A histidine on a loop, flanked by helices bearing arginines and hydrophobic side chains, was the landmark of this site on a DUF222 domain-containing protein from Mycobacterium intracellulare. The binder was a nanobody, numbered here sequentially along its chain, as is the target. None of these binders was made or assayed, and all structures and binding effects are predictions.

Target sequence: MYRWRAAPGRHPRGTWHVLALHQKESNNNMSDGLGWVNVPAHWWDLMAPPPAFNVIVVAAELASEGNSDMAASIVVDARQDPRWLGIAGVRTLAGLLAGHGAHERFNQLRADLIDRAAHQHGDDIDDRVTASLEAVSMAECYERQQMGRLAELTSGSPFGPRETATVAAQLVGGIVAIAAGDDTRPIFSALRDRFGITR

Starting nanobody: EVQLLESGGGLVQPGGSLRLSCAASGRTIEHDDMAWFRQAPGKERELVSEINFFGSIIYADSVKGRFTISRDNSKNTLYLQMNSLKPEDTAVYYCNALKYPNGDSYSYWGQGTLVTVSS

Here is the predicted structure of the unmutated complex.
């Protein structure tokens, strides 16, 4: 139920149905060995592989252009290790909102997500809101270097890192679309520079 | 490295206005998070406003509606328009830049400019 709108205005319908199905089948369990519980703790100290970051940035760019379904498909179909995709998604969202005002930015994002959820209908909305708020909390923990809390959030998550990566990319795209006005490309160029990603 | 030079401070009566400038040199600030801080006598340095690399703006509650942060990337300059000034706005105002090469953060500070609001 990821009906997050990537740009201002209401997306009519159907945006999140593919992701919701994957969440129910790809939760944070041990069946594939690629869940959050299978992320070694020290990976958060390592640079994520550039291809994993590139998936996140490409998906966020699509989401910023109003293509949230395609953004989800990019992350869902990515060949990269889902655990690195989840880390890259969390770090990209954290990097977007970092700075002296980070606390207020995270609080405002939570308030916006809750407000949008209050104006939407359907059972799938609860899963999307939960995954998105969880991704925001993970990103805030990472930004504040609260690594113990981050470990608790990831190990307790009902979602897998691929689902987290998807909602994180869509959140990044949505935030950029609202901020950028006519042209998002300079913002995504700056974001790539923050992570040392070349095109 | 970036060097930051503040200007525009001075003495002003309550209700007056000032515009602070922070000229950056050495590198462009287009992709940096930029902020104004202030430090009043006997107080801790506090955030006044931040404008991040994509234009998201935060204000301290005490200055909301009276102060406006802006950036002109073509002049590599950060501004703070201060209207309806109050005696409690008296402080040294500092320009700050955060740069994040490869996820590490680097913080750069100007030397500050004094604003005095007194009748």
């Amino acid at each position: 139920m990821y009906r997050w709108r990537a740009a201002p205005g209401r997306h009519p319908r159907g945006t999140w149905h593919v992701l919701a199905l994957h969440q129910k089948e790809s939760n944070n369990n041990m069946s594939d060995g690629l869940g959050w519980v299978n992320v070694p703790a020290h990976w958060w100290d390592l640079m994520a592989p550039p291809p994993a970051f590139n998936v996140i940035v490409v998906a966020a760019e699509l989401a910023s252009e109003g293509n949230s379904d395609m953004a989800a498909s990019i992350v869902v179909d990515a060949r990269q290790d889902p655990r690195w995709l989840g880390i890259a998604g969390v770090r990209t969202l954290a990097g977007l909102l970092a700075g002296h005002g980070a606390h207020e930015r995270f609080n405002q994002l939570r308030a916006d997500l809750i407000d949008r959820a209050a104006h939407q209908h359907g059972d799938d909305i609860d899963d999307r809101v939960t995954a998105s708020l969880e991704a925001v909390s993970m990103a805030e923990c990472y930004e504040r270097q609260q690594m113990g809390r981050l470990a608790e959030l990831t190990s307790g998550s009902p979602f897998g890192p691929r689902e987290t990566a998807t909602v994180a990319a869509q959140l990044v795209g949505g935030i950029v679309a609202i901020a950028a006005g006519d042209d998002t490309r300079p913002i995504f160029s700056a974001l790539r520079d923050r992570f040392g990603i070349t095109r | 490295e970036v060097q930051l030079l503040e200007s525009g401070g001075g003495l002003v009566q309550p209700g007056g206005s000032l515009r602070l400038s922070c000229a950056a040199s050495g590198r462009t600030i287009e992709h940096d998070d930029m902020a104004w801080f202030r430090q009043a006598p006997g107080k801790e340095r506090e955030l006044v406003s931040e404008i991040n690399f994509f234009g998201s703006i935060i204000y301290a509650d005490s200055v909301k509606g009276r102060f406006t942060i802006s950036r002109d990337n073509s002049k590599n300059t950060l501004y703070l328009q201060m209207n309806s000034l109050k005696p409690e706005d008296t402080a040294v105002y500092y320009c700050n830049a955060l740069k994040y090469p490869n996820g590490d953060s680097y913080s750069y500070w100007g030397q500050g400019t004094l604003v005095t609001v007194s009748s």

Each candidate was built from the best design so far and compared with it.

## Candidate 1: position 33

The edit was D to E at position 33, in CDR1, where the aspartate formed a salt bridge with the target's R194. Predicted binding was far worse, and no reliable bound structure emerged. Glutamate keeps the charge but is one carbon longer, so the bridge may have depended on exact reach.

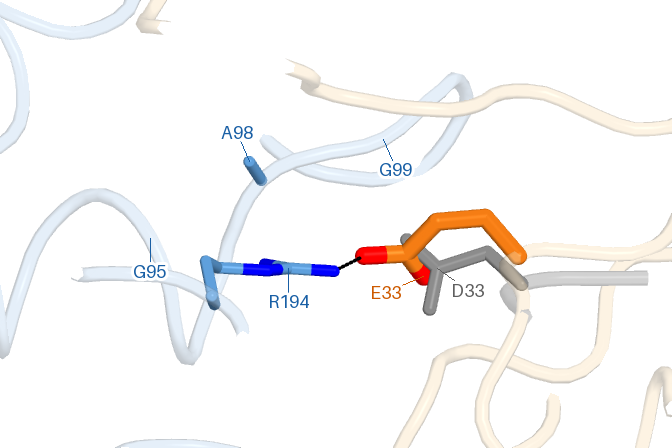
D to E at position 33 near the target's R194, with the old side chain gray, the new one orange and target residues blue. Each close-up shows one of several predicted models, with close polar atoms joined by dashes; the discussion ignores those that don't recur across predictions.

## Candidate 2: position 50

E to Y at position 50, in CDR2, replaced a glutamate that paired with the target's R105, lay against G99 and H100, and hydrogen-bonded to the backbone of H100 and G101. In this binder, the edit was predicted to impair binding severely. The model could not place the nanobody with confidence. A bulky, neutral ring probably could not take over the carboxylate's polar network.

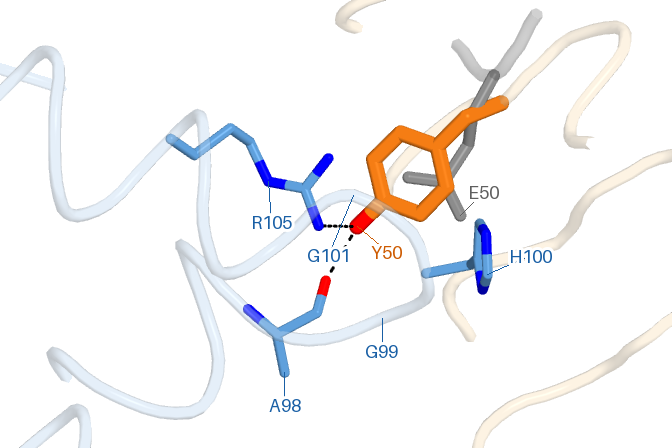
E to Y at position 50, with the target's H100, G101 and R105.

## Candidate 3: position 56

S to A at position 56 removed the hydroxyl from a CDR2 serine that touched the target's R105 and hydrogen-bonded to it through both side chain and backbone. The change hurt modelled binding. Alanine made no lasting contact, and the binder's N52 also left R105, suggesting that the hydroxyl helped hold this arginine in place.

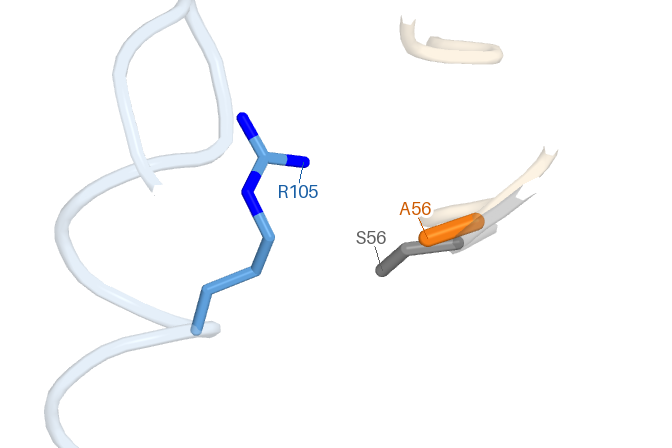
S to A at position 56, beside the target's R105.

## Candidate 4: positions 53, 54 and 100

This candidate combined F to Y at position 53, F to S at position 54 and Y to M at position 100. The two CDR2 phenylalanines covered a hydrophobic patch including the target's L96, I175, I187 and L191. The CDR3 tyrosine touched the target's A98 and R194 and hydrogen-bonded to the G99 backbone.

Afterwards, predicted affinity was far lower, with no trustworthy docked arrangement. Making the phenylalanine pair more polar was a plausible cause, but the three edits could not be separated.

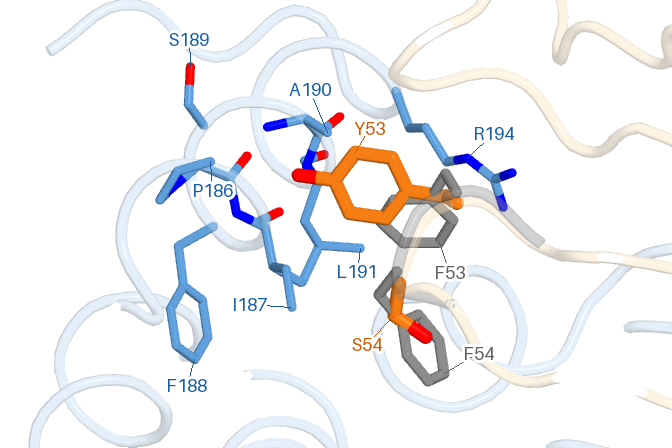
F to Y at position 53 and F to S at position 54, laid onto the earlier design's pose near the target's I187, A190 and L191.

## Candidate 5: position 101

P to R at position 101 replaced a CDR3 proline that only grazed the target's R194. The candidate was computed to bind better and became the best design so far. The arginine merely brushed the target's D193 and R194, but the binder's N102 gained a backbone hydrogen bond with D193 and contact with G196. Removing proline's rigid ring may have let the loop settle closer.

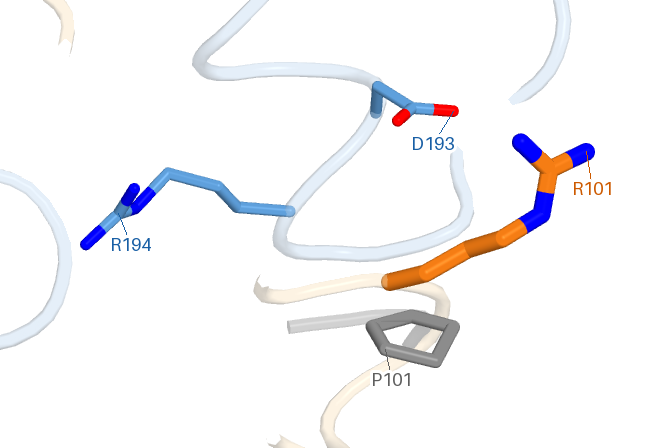
P to R at position 101, with the target's D193 and R194.

## Candidate 6: position 58

I to L at position 58 altered a CDR2 residue resting on the target's G101, E104 and R105. Introducing it impaired predicted binding. Leucine touched the same residues, but the binder's S56 packed less against R105, and its N102 lost both new contacts. Shifting the side chain's branch point may have nudged the whole interface.

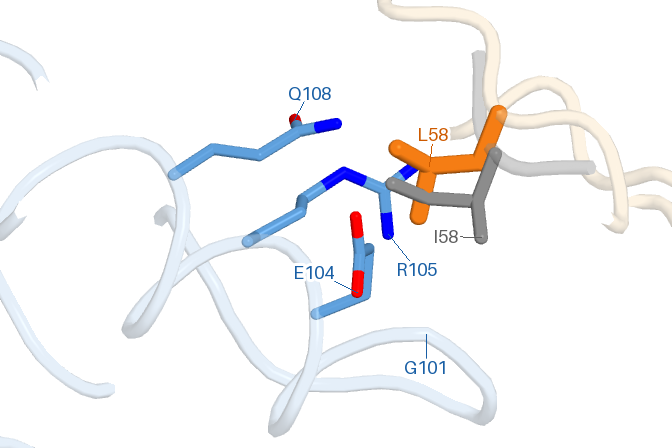
I to L at position 58, with the target's G101, E104 and R105.

## Candidate 7: position 100

The edit was Y to R at position 100, where tyrosine lay against the target's A98, G99 and R194 and hydrogen-bonded to the G99 backbone. The change was expected to hurt binding. Arginine lost G99 and brought a positive charge close to R194, while the binder's L98 and N102 lost contact with the target's H100 and G196, respectively. Repulsion and the missing hydrogen bond probably both mattered in this setting.

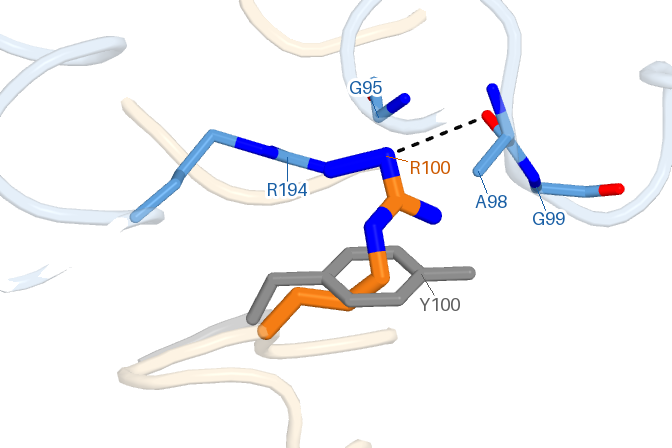
Y to R at position 100, near the target's A98, G99 and R194.

## Candidate 8: positions 50, 52 and 101

The edits were E to D at position 50, N to E at position 52 and R to T at position 101. The binder's E50 bridged the target's histidine loop and R105, its N52 touched R105, and its R101 skimmed D193 and R194. With all three edits, modelled affinity was far lower.

Both new acids paired with R105, but the shorter D50 no longer reached the target's H100. CDR3 also lost backbone hydrogen bonds to D193 and R194. An extra salt bridge apparently could not offset these losses, though no edit could be singled out.

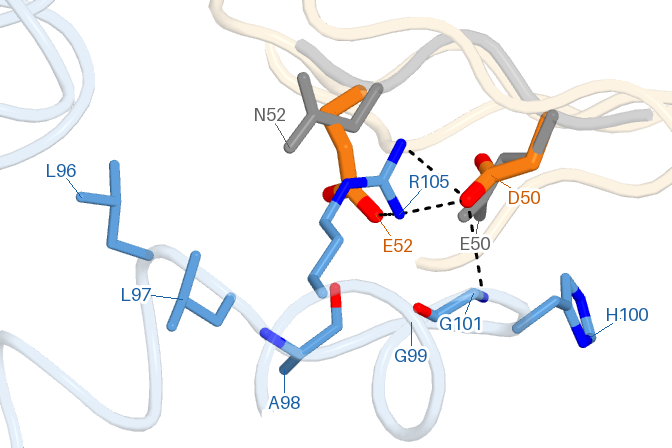
E to D at position 50 and N to E at position 52, with the target's H100, G101 and R105.

## Candidate 9: position 31

H to W at position 31 enlarged a CDR1 residue that touched only the target's A190. Predicted binding was better, and the edit was carried forward alongside R101. Tryptophan kept A190 and added the target's P186 and I187, so its broader ring probably buried more of that helix's nonpolar surface.

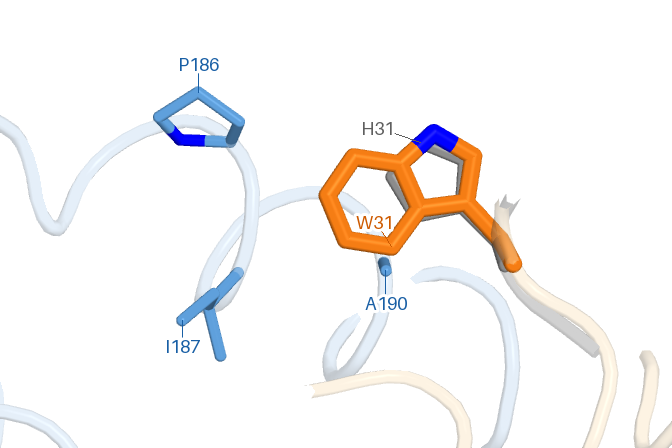
H to W at position 31, with the target's P186, I187 and A190.

## Candidate 10: position 100

Y to R at position 100 was tried with W31 present, the tyrosine still touching the target's A98, G99 and R194. In this binder too, it impaired computed binding. Arginine again gave up G99 and sat near R194. No other contacts were lost, which pointed to a local cost.

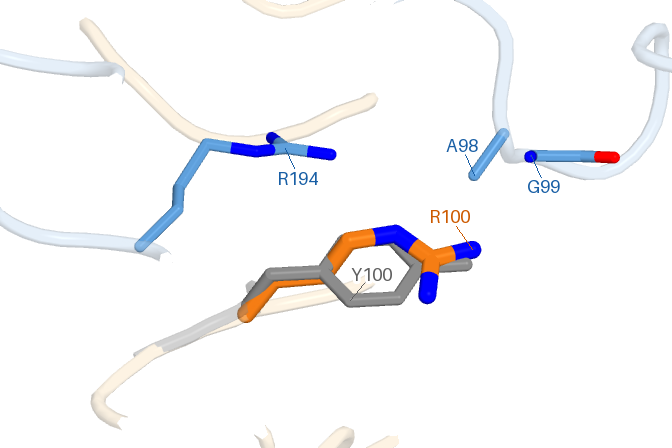
Y to R at position 100, beside the target's A98, G99 and R194.

## Candidate 11: positions 54, 100 and 101

F to N at position 54 came with Y to R at position 100 and R to G at position 101. The binder's F54 lay on the target's L96, I175, A179 and I187, its Y100 held the G99 backbone, and its R101 by now formed a salt bridge with D193. Together the changes hurt predicted binding badly.

Asparagine hydrogen-bonded to the L96 backbone but lost I175, and R100 paired with the target's E143. Both the salt bridge and the backbone bond to D193 disappeared. The new polar contacts seemed a poor trade, although the blame could not be divided.

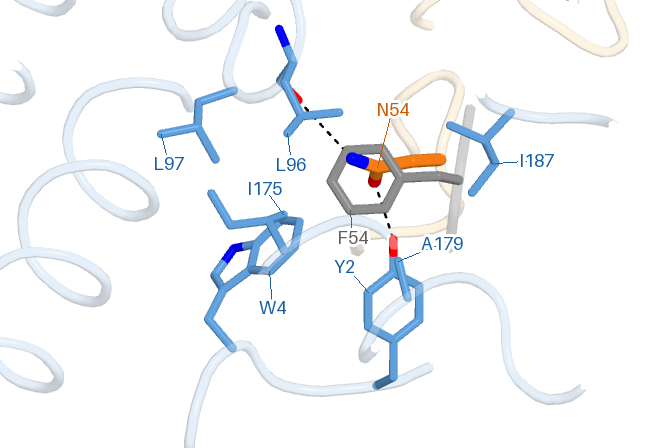
F to N at position 54, among the target's L96, I175, A179 and I187.

## Candidate 12: positions 52, 100 and 107

This candidate joined N to L at position 52, Y to R at position 100 and S to D at position 107. The asparagine touched the target's R105, the tyrosine touched A98, G99 and R194, and the CDR3 serine had no lasting partner. Expected affinity was about the same afterwards, so the edits were not kept.

Leucine stayed on R105, and R100, still near R194, hydrogen-bonded to the A98 backbone. D107 bonded to the target's H100, which the binder's L98 no longer touched. Gains and losses may have cancelled.

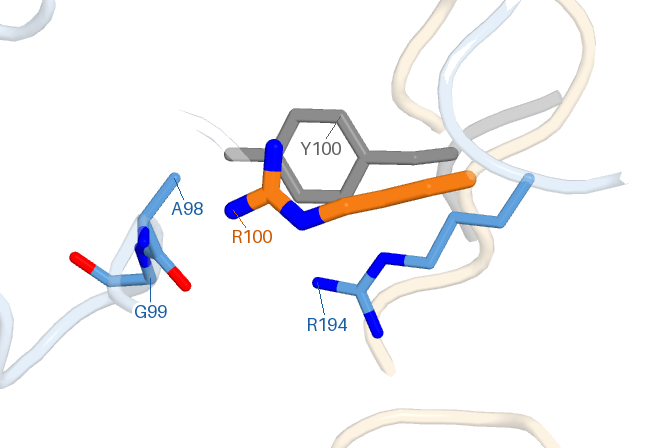
Y to R at position 100, with the target's A98, G99 and R194.

## Candidate 13: positions 33, 57 and 98

The edits were D to W at position 33, I to V at position 57 and L to F at position 98. The aspartate paired with the target's R194, the isoleucine had no regular contact, and the leucine leaned on the target's H100. Computed binding was far worse, and no convincing complex formed. Losing the salt bridge and crowding in two rings were plausible causes, neither tested alone.

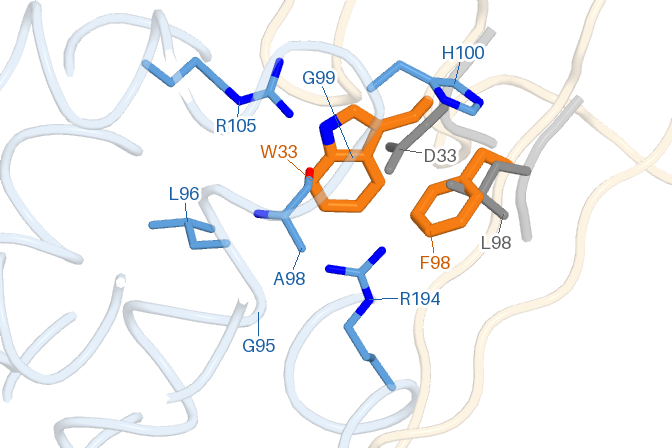
D to W at position 33 and L to F at position 98, near the target's H100 and R194.

## Candidate 14: position 54

F to I at position 54 replaced the ring lying on the target's L96, I175, A179 and I187. Once introduced, it weakened predicted binding. Isoleucine kept three of these partners but lost I175, as asparagine had. Hydrophobicity alone seemed insufficient, and the pocket probably needed phenylalanine's reach.

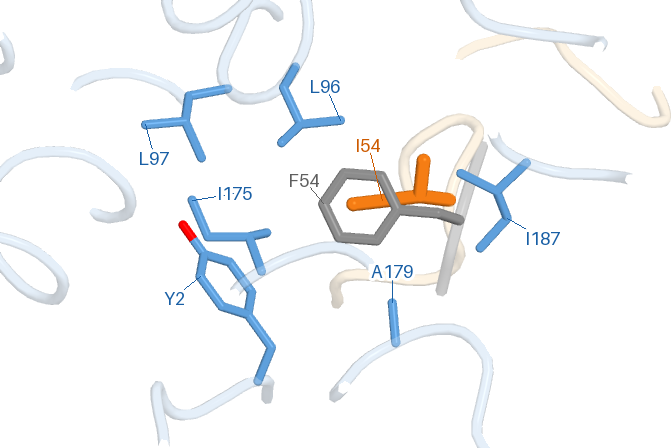
F to I at position 54, with the target's L96, I175, A179 and I187.

## Candidate 15: positions 52, 98 and 100

N to L at position 52 was combined with L to I at position 98 and Y to R at position 100. The old residues touched the target's R105, its H100, and its A98, G99 and R194, respectively. The combination helped modelled binding and was kept.

L52 and I98 retained their partners, and the binder's E50 regained contact with the target's G99. R100 still faced the like charge of R194, so the contacts did not readily explain the gain. Because arginine alone had been unfavorable, its companions may have compensated or changed its surroundings.

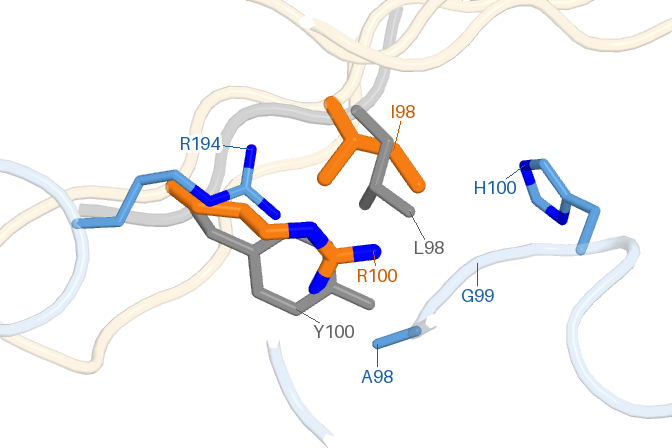
Y to R at position 100 and L to I at position 98, with the target's H100 and R194.

## What the target wanted

Candidate 15 was the best design overall, carrying W31, L52, I98, R100 and R101. It had a confidently modelled interface and was predicted to bind far better than the start.

Final nanobody: EVQLLESGGGLVQPGGSLRLSCAASGRTIEWDDMAWFRQAPGKERELVSEILFFGSIIYADSVKGRFTISRDNSKNTLYLQMNSLKPEDTAVYYCNAIKRRNGDSYSYWGQGTLVTVSS

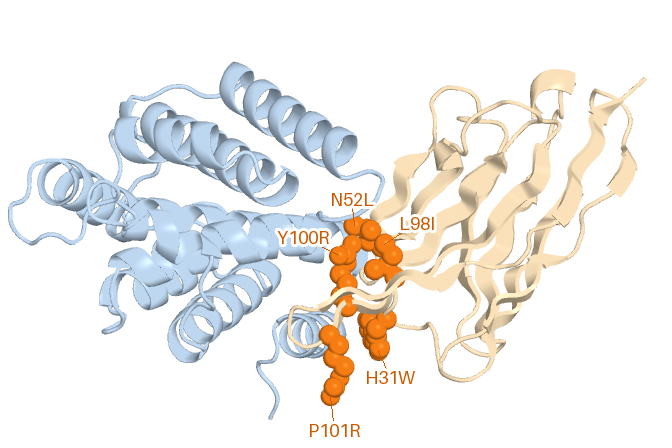
The final complex, with the target pale blue, the binder pale orange and side chains differing from the start as orange spheres.

The predictions favored acids of the right length opposite the target's arginines: the binder's D33 for R194, and its E50 for R105 and the adjoining loop backbone. A hydroxyl at binder position 56 and isoleucine at 58 also suited R105. The target's H100 was held by the binder's F37, L47, E50, N96 and an aliphatic residue at 98.

On the hydrophobic patch, the predictions favored large aromatics: tryptophan at 31 and phenylalanine at 54, with F53 retained between them but never edited alone. In CDR3, they preferred arginine to proline at 101, with the neighboring backbone bonded to the target's D193 and R194.

They argued against resizing or replacing the two acids, shrinking position 54 and trading established contacts for extra salt bridges. Arginine at binder position 100 was best avoided as a lone edit, and featured in a predicted improvement only alongside L52 and I98.